Mutations in a nanobody designed against holo-[acyl-carrier-protein] synthase

Holo-[acyl-carrier-protein] synthase is a bacterial enzyme that attaches the phosphopantetheine arm to acyl carrier protein. The site addressed here was mostly helical, mixing arginines with aromatic and aliphatic side chains. All structures and binding effects were computed rather than measured, and they may be mistaken.

Target sequence: MIAGIGIDIVDIARIEALLNRYGMRFLRRILSAEEISFCAGRHDAASCVAGRFAVKEAAFKALSMGRSSGIAFKDIVVDAAGGAPRLTLAGRALARASGLGVSRSLVSISHDHGCAVAIVILETA

Starting nanobody sequence: QVQLVESGGGLAKPGGSLRLSCVATGTISRILFMGWYRQAPGKDRELVAEIDDDGDTKYADSVKGRFTISRDDAKNAVYLQMSDLKSEDTAVYYCNILLLEGGAFSDGLLDYWGQGTRVTVSS

In silico complex, binder last:
């Protein structure tokens, strides 16, 4: 069964502007070290970052997580070492997913027309 | 909605001091960056100082050693202590924050600006 679904769209130019303005200080707040390393090795770094940000936002929507003063963007990690993106949940995101009975997380990312879009689907057994 | 309220601007003599304050009110999540920008007549807005949520700071070269930025997360406030003021520091000073709002019902990154407070340094 589907326990949650989330979609998010991110303007790549806005991410590029934030990267230009804040640099690594911005990236460290939203991406894991592994995600930063993956995106830094790409020609389209701003597009890569925008996609990861979109995944994290889509995951928060799929988990129905409310506002939090302790934003845990790093608790939602995109792993693409094997080509297709995979989602790893930790911390508060994992706890929420466990409370919902989530057994599998699905993610897809697309880039076009200056935007990154991500969808997250959470399944129960 | 978030509202930024700036205060502390005004008239100063060269060599004088002013302290700018900016308080963010409303529904406030994690503030990643707080900063001060300024715009003199006929010039582009420029960064003066910024401070992140770890306390790391960045200053414009023209104000290093003279200005100090600080933040108070309990009050959602940012301060700019300006010392050894020069006529070149005359400008409208704007408070800026970048919030990171995770959650099902909000945009993730929100950029807010104050209305500005005028600083005039003259003999």
């Amino acid at each position: 069964m589907i326990a949650g679904i989330g979609i998010d769209i991110v303007d790549i130019a806005r991410i590029e502007a934030l990267l230009n303005r804040y640099g690594m200080r911005f990236l460290r707040r939203i991406l894991s070290a592994e995600e930063i390393s993956f995106c830094a090795g790409r020609h389209d770094a701003a597009s890569c970052v925008a996609g990861r940000f979109a995944v994290k936002e889509a995951a928060f929507k799929a988990l129905s997580m409310g506002r939090s003063s302790g934003i845990a963007f790093k608790d939602i990690v995109v792993d693409a070492a094997g080509g297709a993106p995979r989602l790893t949940l930790a911390g508060r995101a994992l706890a929420r997913a466990s409370g919902l009975g989530v057994s599998r997380s699905l993610v897809s990312i697309s880039h076009d027309h200056g935007c990154a879009v991500a969808i997250v689907i959470l399944e129960t057994a | 909605q978030v509202q930024l309220v700036e205060s502390g601007g005004g008239l100063a003599k060269p060599g004088g001091s002013l302290r700018l304050s900016c308080v963010a009110t409303g529904t406030i999540s994690r503030i990643l960056f707080m900063g001060w920008y300024r715009q003199a007549p006929g010039k582009d807005r420029e960064l003066v100082a910024e401070i992140d949520d770890d306390g790391d700071t960045k200053y414009a070269d023209s104000v290093k050693g003279r200005f100090t930025i600080s933040r108070d997360d309990a009050k959602n406030a940012v301060y700019l202590q300006m010392s050894d003021l020069k006529s070149e520091d005359t400008a409208v000073y704007y408070c800026n924050i970048l919030l990171l709002e995770g959650g099902a019902f909000s945009d993730g990154l929100l950029d807010y600006w104050g209305q500005g407070t005028r600083v005039t340094v003259s003999s």

Residues are numbered sequentially along each chain, not by an antibody scheme, and belong to the nanobody unless assigned to the target. Each mutant was built from and compared with the template, the best design at that point. In the starting design, F33, L98, L100 and L109 made nonpolar contacts, while acidic residues paired with target R21, R25 and R29.

The first mutant combined F to N at position 33 (CDR1) with L to I at position 100 and D to S at position 111 (both CDR3). It ranked far lower, and its pose could not be reliably modelled. In the template, F33 lay against target Y22, R25 and F26, L100 met target I30 and F73, and D111 formed a salt bridge with target R21. Removing an aromatic ring, reshaping a leucine and deleting a charge could each have contributed.

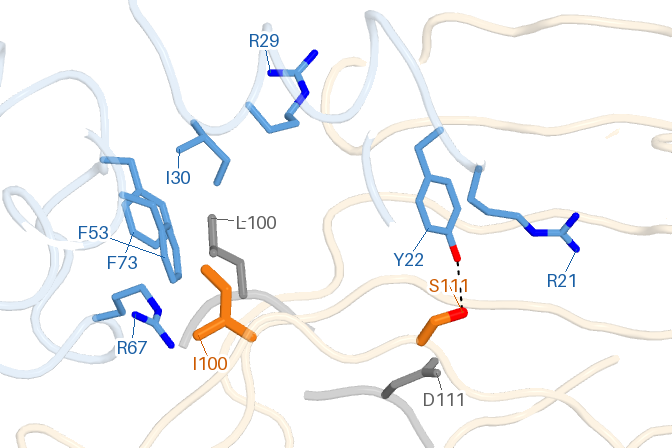
L to I at position 100 and D to S at position 111 near target R21, I30 and F73, with old side chains in gray, new ones in orange and target residues in blue. Dashes in these pictures mark polar contacts in a single prediction; the description keeps to bonds found in a majority of the models.

With F to V at position 33, L to V at position 100 and L to P at position 110 (CDR3), computed binding went down sharply. No dependable pose emerged. The shorter valines may have underfilled the nonpolar contacts, and although L110 had only grazed target R14, proline could have distorted the loop.

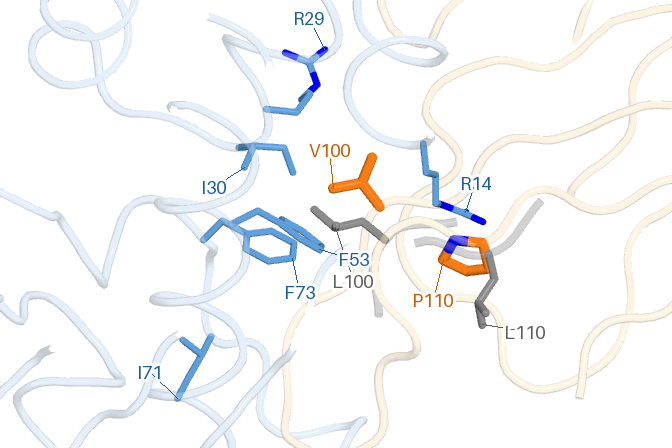
L to V at position 100 and L to P at position 110, with target R14, I30 and F73.

A to P at position 104 and D to S at position 107, both in CDR3, were predicted to be neutral together. Proline, which has no amide hydrogen, kept the contact with target S64 but lost the backbone hydrogen bond to target M65. Where D107 had lacked a steady partner, serine hydrogen-bonded to target D8 and touched target E57. Gains and losses may have cancelled, and the template was retained.

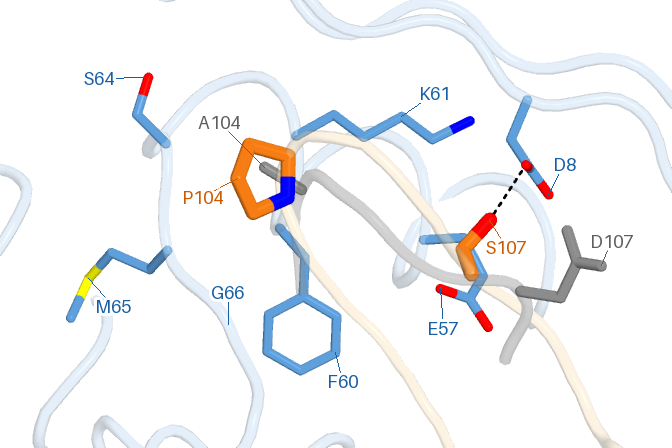
A to P at position 104 and D to S at position 107, with target D8, E57, S64 and M65.

A mutant carrying F to Y at position 33, G to Y at position 102 (CDR3) and D to E at position 111 came out behind in the prediction. Y33 stayed against target Y22 and R25 and hydrogen-bonded to the backbone of target F26, while E111 preserved the salt bridge. Y102 replaced glycine's glancing contacts with packing against target F60 and F73 and a hydrogen bond to the backbone of target I71. These contacts did not explain the decline.

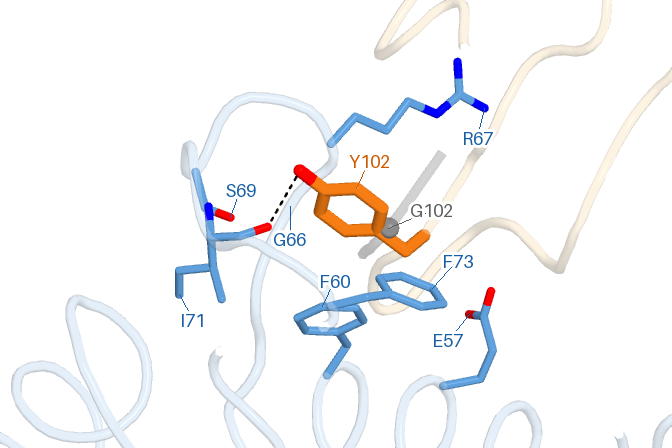
G to Y at position 102, with target F60, I71 and F73.

Pairing F to Y at position 33 with L to A at position 100 was predicted to be strongly deleterious. The binding pose was uncertain. Alanine was probably too short to reach target I30 and F73, though the added hydroxyl at position 33 may also have been costly.

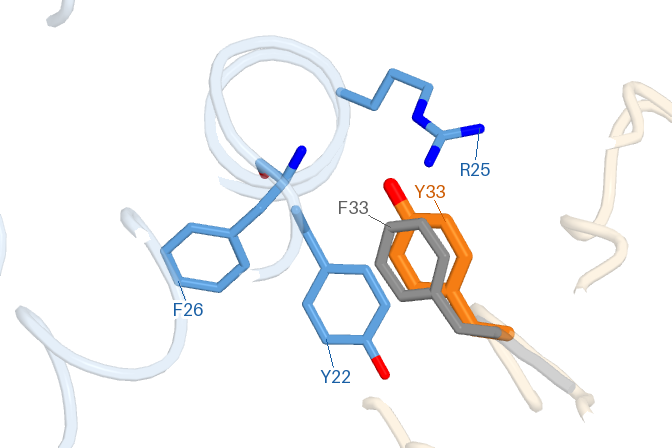
F to Y at position 33, with target Y22, R25 and F26.

F to L at position 105 and S to A at position 106, both in CDR3, left the ranking about level, and neither was kept. F105 had no stable partner and S106 only brushed target E57. Their replacements brushed target E57 and D8, respectively, suggesting that this stretch contributed little.

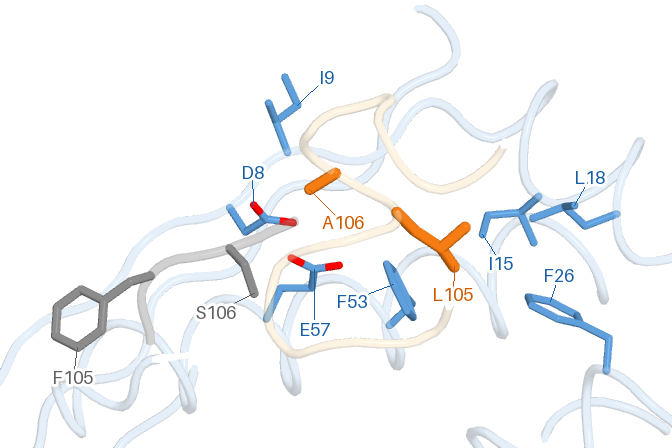
F to L at position 105 and S to A at position 106 near target D8 and E57, with the old binder laid onto the new pose.

For E to L at position 50 and D to P at position 53 (both CDR2), together with G to Q at position 102, the predicted effect was positive. L50 kept the contact with target Y22 but gave up the salt bridge to target R25, which D56 now supplied. P53 rested against target R29 in place of a salt bridge, and D52 also lost its pairing with that arginine. Q102 reached target F60 and F73, which glycine had scarcely touched. Added packing may have outweighed the loss of exposed ion pairs, although no single mutation could be credited. This mutant became the template.

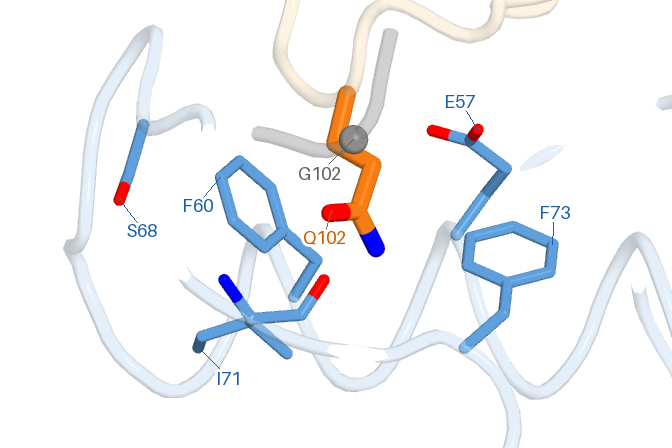
G to Q at position 102, with target F60 and F73.

Computed binding fell steeply with F to W at position 33 and D to Y at position 107. Tryptophan met the same target residues as phenylalanine in this template (Y22, R25, F26 and R29), but the pose shifted, perhaps to accommodate the larger ring. Y107 traded the salt bridge that D107 now made with target R14 for a backbone hydrogen bond to target I9. The links from framework Y37 to target R21 and from D56 to target R25 were also lost.

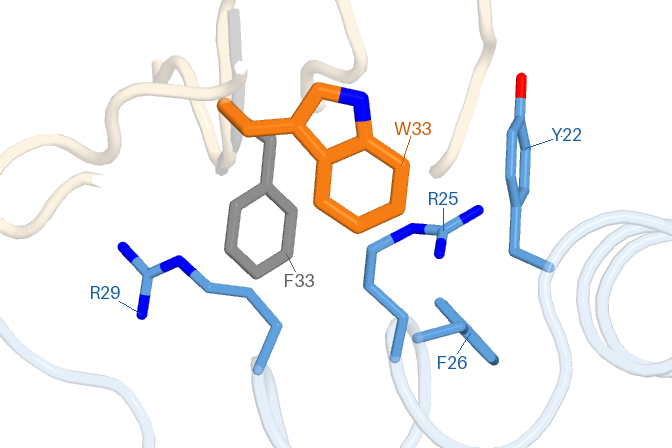
F to W at position 33 near target Y22, R25, F26 and R29, with the old binder laid onto the new pose.

P to E at position 53, K to Q at position 58 (CDR2) and D to Y at position 111 gave a mutant that ranked much lower. It could not be placed with confidence. P53 had contacted target R29, and K58 had lain against target R25 despite their like charges. Tyrosine could not reproduce the D111 salt bridge with target R21, a plausible but unisolated cause.

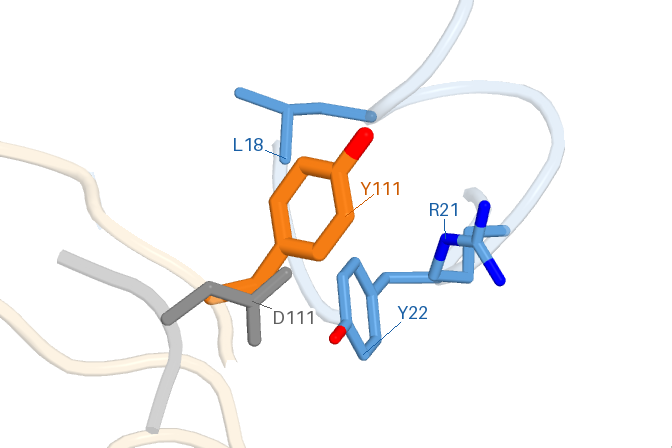
D to Y at position 111, with target L18, R21 and Y22.

The predicted effect of F to V at position 33, Q to R at position 102 and A to P at position 104 was strongly negative. Valine no longer reached target F26 or R29. R102 gained a salt bridge with target E57 but left target F73, and P104 lost alanine's faint contact with target K61. N96 also lost its hydrogen bond to target R21. The new ion pair apparently could not offset these losses.

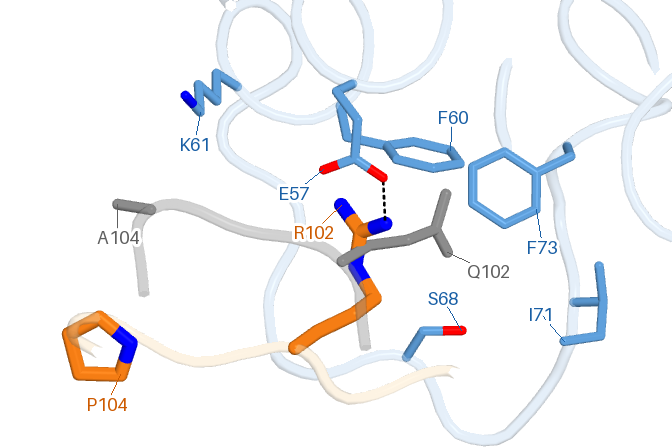
Q to R at position 102 and A to P at position 104, with target E57, F60, K61 and F73.

I to W at position 31 (CDR1) with L to V at position 50 made no appreciable difference to the prediction and was not adopted. I31 had only skimmed target R29, and tryptophan found no lasting partner. The shorter V50 nearly lost target Y22, to which Y37 gained a possibly compensating hydrogen bond.

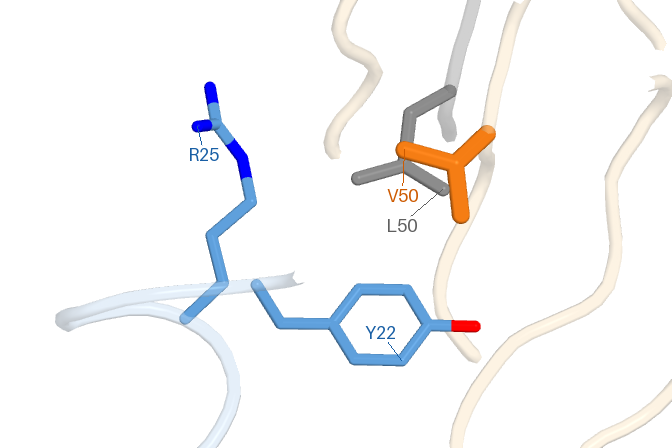
L to V at position 50, with target Y22 and R25.

The mutant with F to L at both positions 33 and 105 came out far behind. L33 retained the same neighbors, while position 105 remained without a steady contact. Y37 and N96 lost their hydrogen bonds to target R21. Because L105 had been tolerated in an earlier mutant, position 33 was the likelier cause, perhaps because leucine lacks a flat face to lay against the target's rings and arginines.

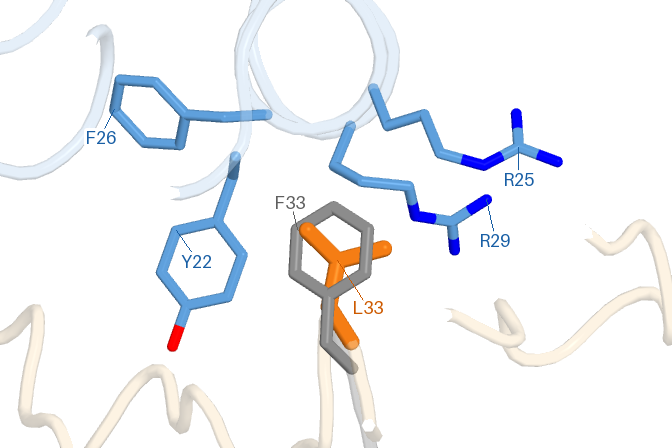
F to L at position 33, with target Y22, R25, F26 and R29.

Three CDR3 mutations, N to G at position 96, Q to N at position 102 and D to Y at position 107, were together predicted to be highly deleterious. The model offered no trustworthy pose. Glycine removed the side chain that hydrogen-bonded to target R21, asparagine shortened the one reaching target F60 and F73, and tyrosine removed the charge paired with target R14.

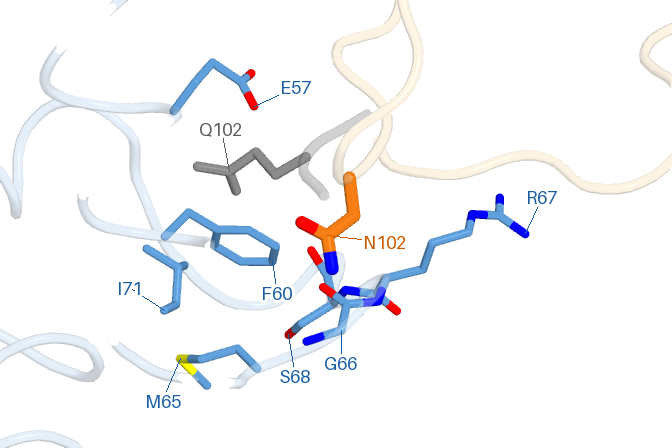
Q to N at position 102 near target E57, F60 and I71, with the mutant laid onto the earlier design's pose.

Combining F to Y at position 33, L to I at position 109 (CDR3) and D to W at position 111 lowered computed binding greatly. The pose was unresolved. L109 had lain against target L18, F26 and F53, where isoleucine, branched nearer the backbone, may have fitted poorly. The altered ring at position 33 and the lost charge at position 111 were equally possible causes.

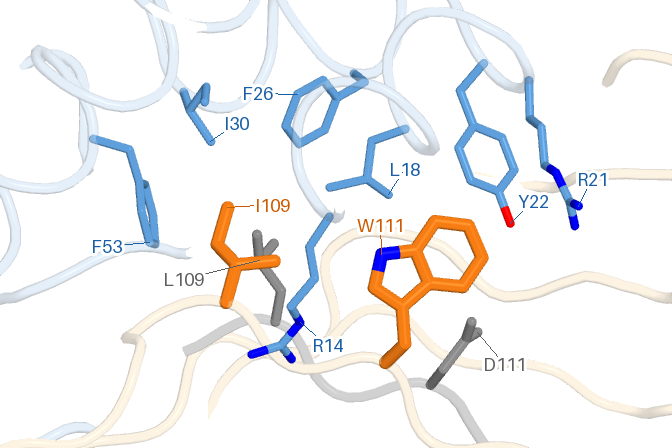
L to I at position 109 and D to W at position 111, with target L18, R21, F26 and F53.

Q to S at position 102, F to Y at position 105 and D to E at position 107 were neutral in the prediction, leaving the template unchanged. S102 made only fleeting contact with target E57 and F60, Y105 stayed unengaged, and E107 did not maintain the salt bridge with target R14. Neither the glutamine's packing nor that bridge therefore seemed essential.

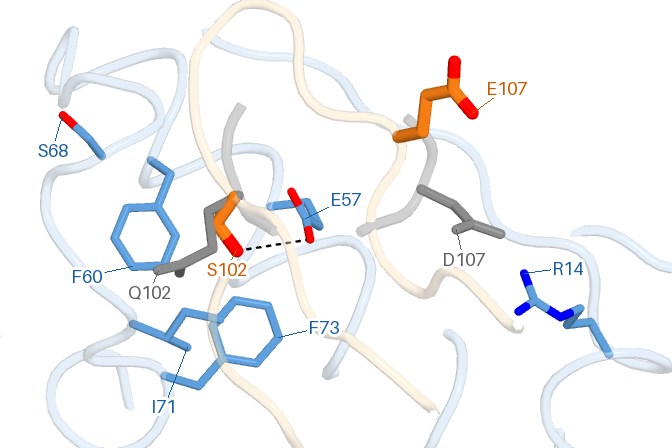
Q to S at position 102 and D to E at position 107, with target R14, E57, F60 and F73.

With D to S at position 107 and L to F at position 109, the design ranked higher and became the template. Serine gave up the salt bridge with target R14 and just touched target F53. F109 kept the backbone hydrogen bond to target R14 and the contacts with target L18, F26 and F53, and extended its packing to target R14 and I15. Q102 also gained a hydrogen bond to target E57. Better filling of this hydrophobic patch was the likeliest explanation, although the phenylalanine was not tested alone.

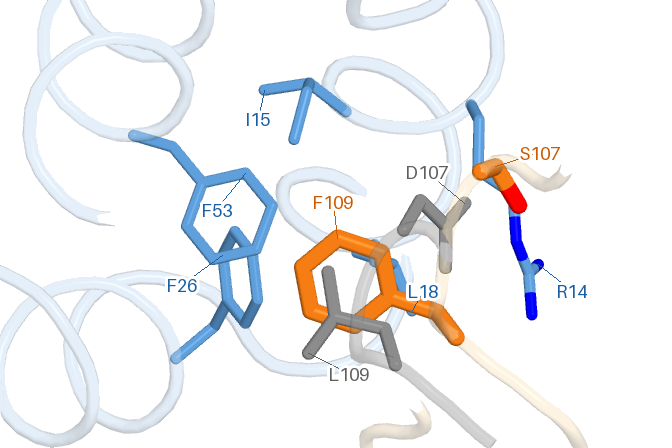
L to F at position 109 and D to S at position 107, with target R14, I15, L18, F26 and F53.

P to F at position 53, K to Q at position 58 and S to Q at position 107 had a large negative predicted effect. Q58 added a hydrogen bond to target R25, and Q107 settled against target D8 and E57. However, the phenylalanine did not keep proline's contact with target R29, and D56 lost its salt bridge with target R25. A loosened hold of CDR2 on these arginines may have been responsible.

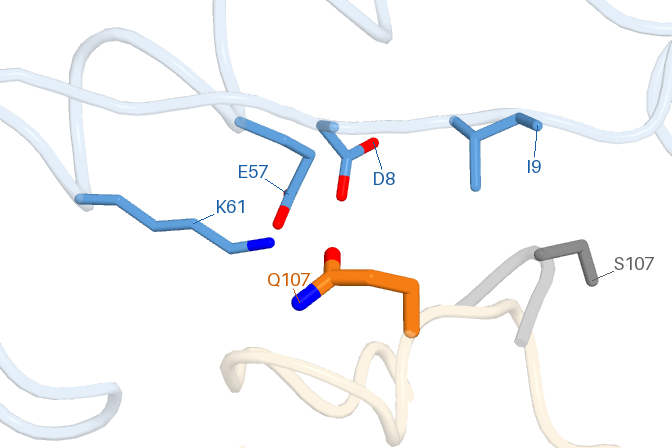
S to Q at position 107 near target D8 and E57, with the old binder laid onto the new pose.

The best design thus carried L50, P53, Q102, S107 and F109 as its changes. It ranked far higher than the starting design, and its interface was modelled with confidence.

Final nanobody sequence: QVQLVESGGGLAKPGGSLRLSCVATGTISRILFMGWYRQAPGKDRELVALIDPDGDTKYADSVKGRFTISRDDAKNAVYLQMSDLKSEDTAVYYCNILLLEQGAFSSGFLDYWGQGTRVTVSS

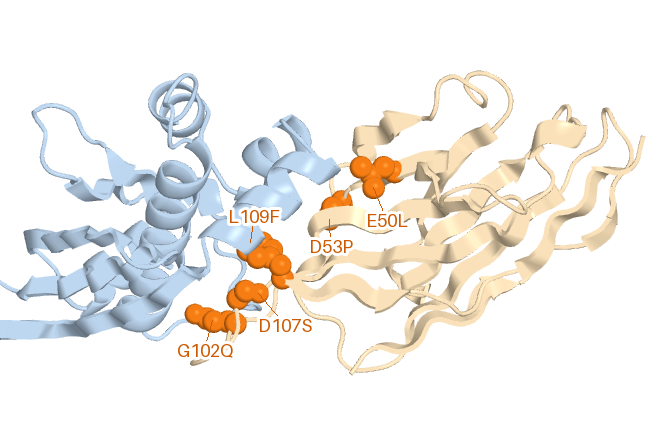
The final complex, with the target in pale blue, the nanobody in pale orange and the side chains that differ from the start as orange spheres.

For this target, the predictions favored a hydrophobic center bordered by partners for the arginines. The center comprised phenylalanine at position 33 against target Y22, R25, F26 and R29, phenylalanine at position 109 against target I15, L18, F26 and F53, and leucines at positions 98 and 100 against target L18 and Y22 and target F53 and F73, respectively. Around it, D54 and D56 paired with target R29 and R25, D111 paired with target R14 and R21, and Y37 and N96 hydrogen-bonded to target R21. Nonpolar side chains at positions 50 and 53 could replace acidic ones, with proline the preferred choice at 53, and positions 31, 102 and 104 to 107 each accepted some substitution. The predictions argued against replacing F33, L100 or D111, since every mutant that did so ranked lower, though always alongside other mutations. They also discouraged trading these established contacts for a new hydrogen bond or salt bridge elsewhere.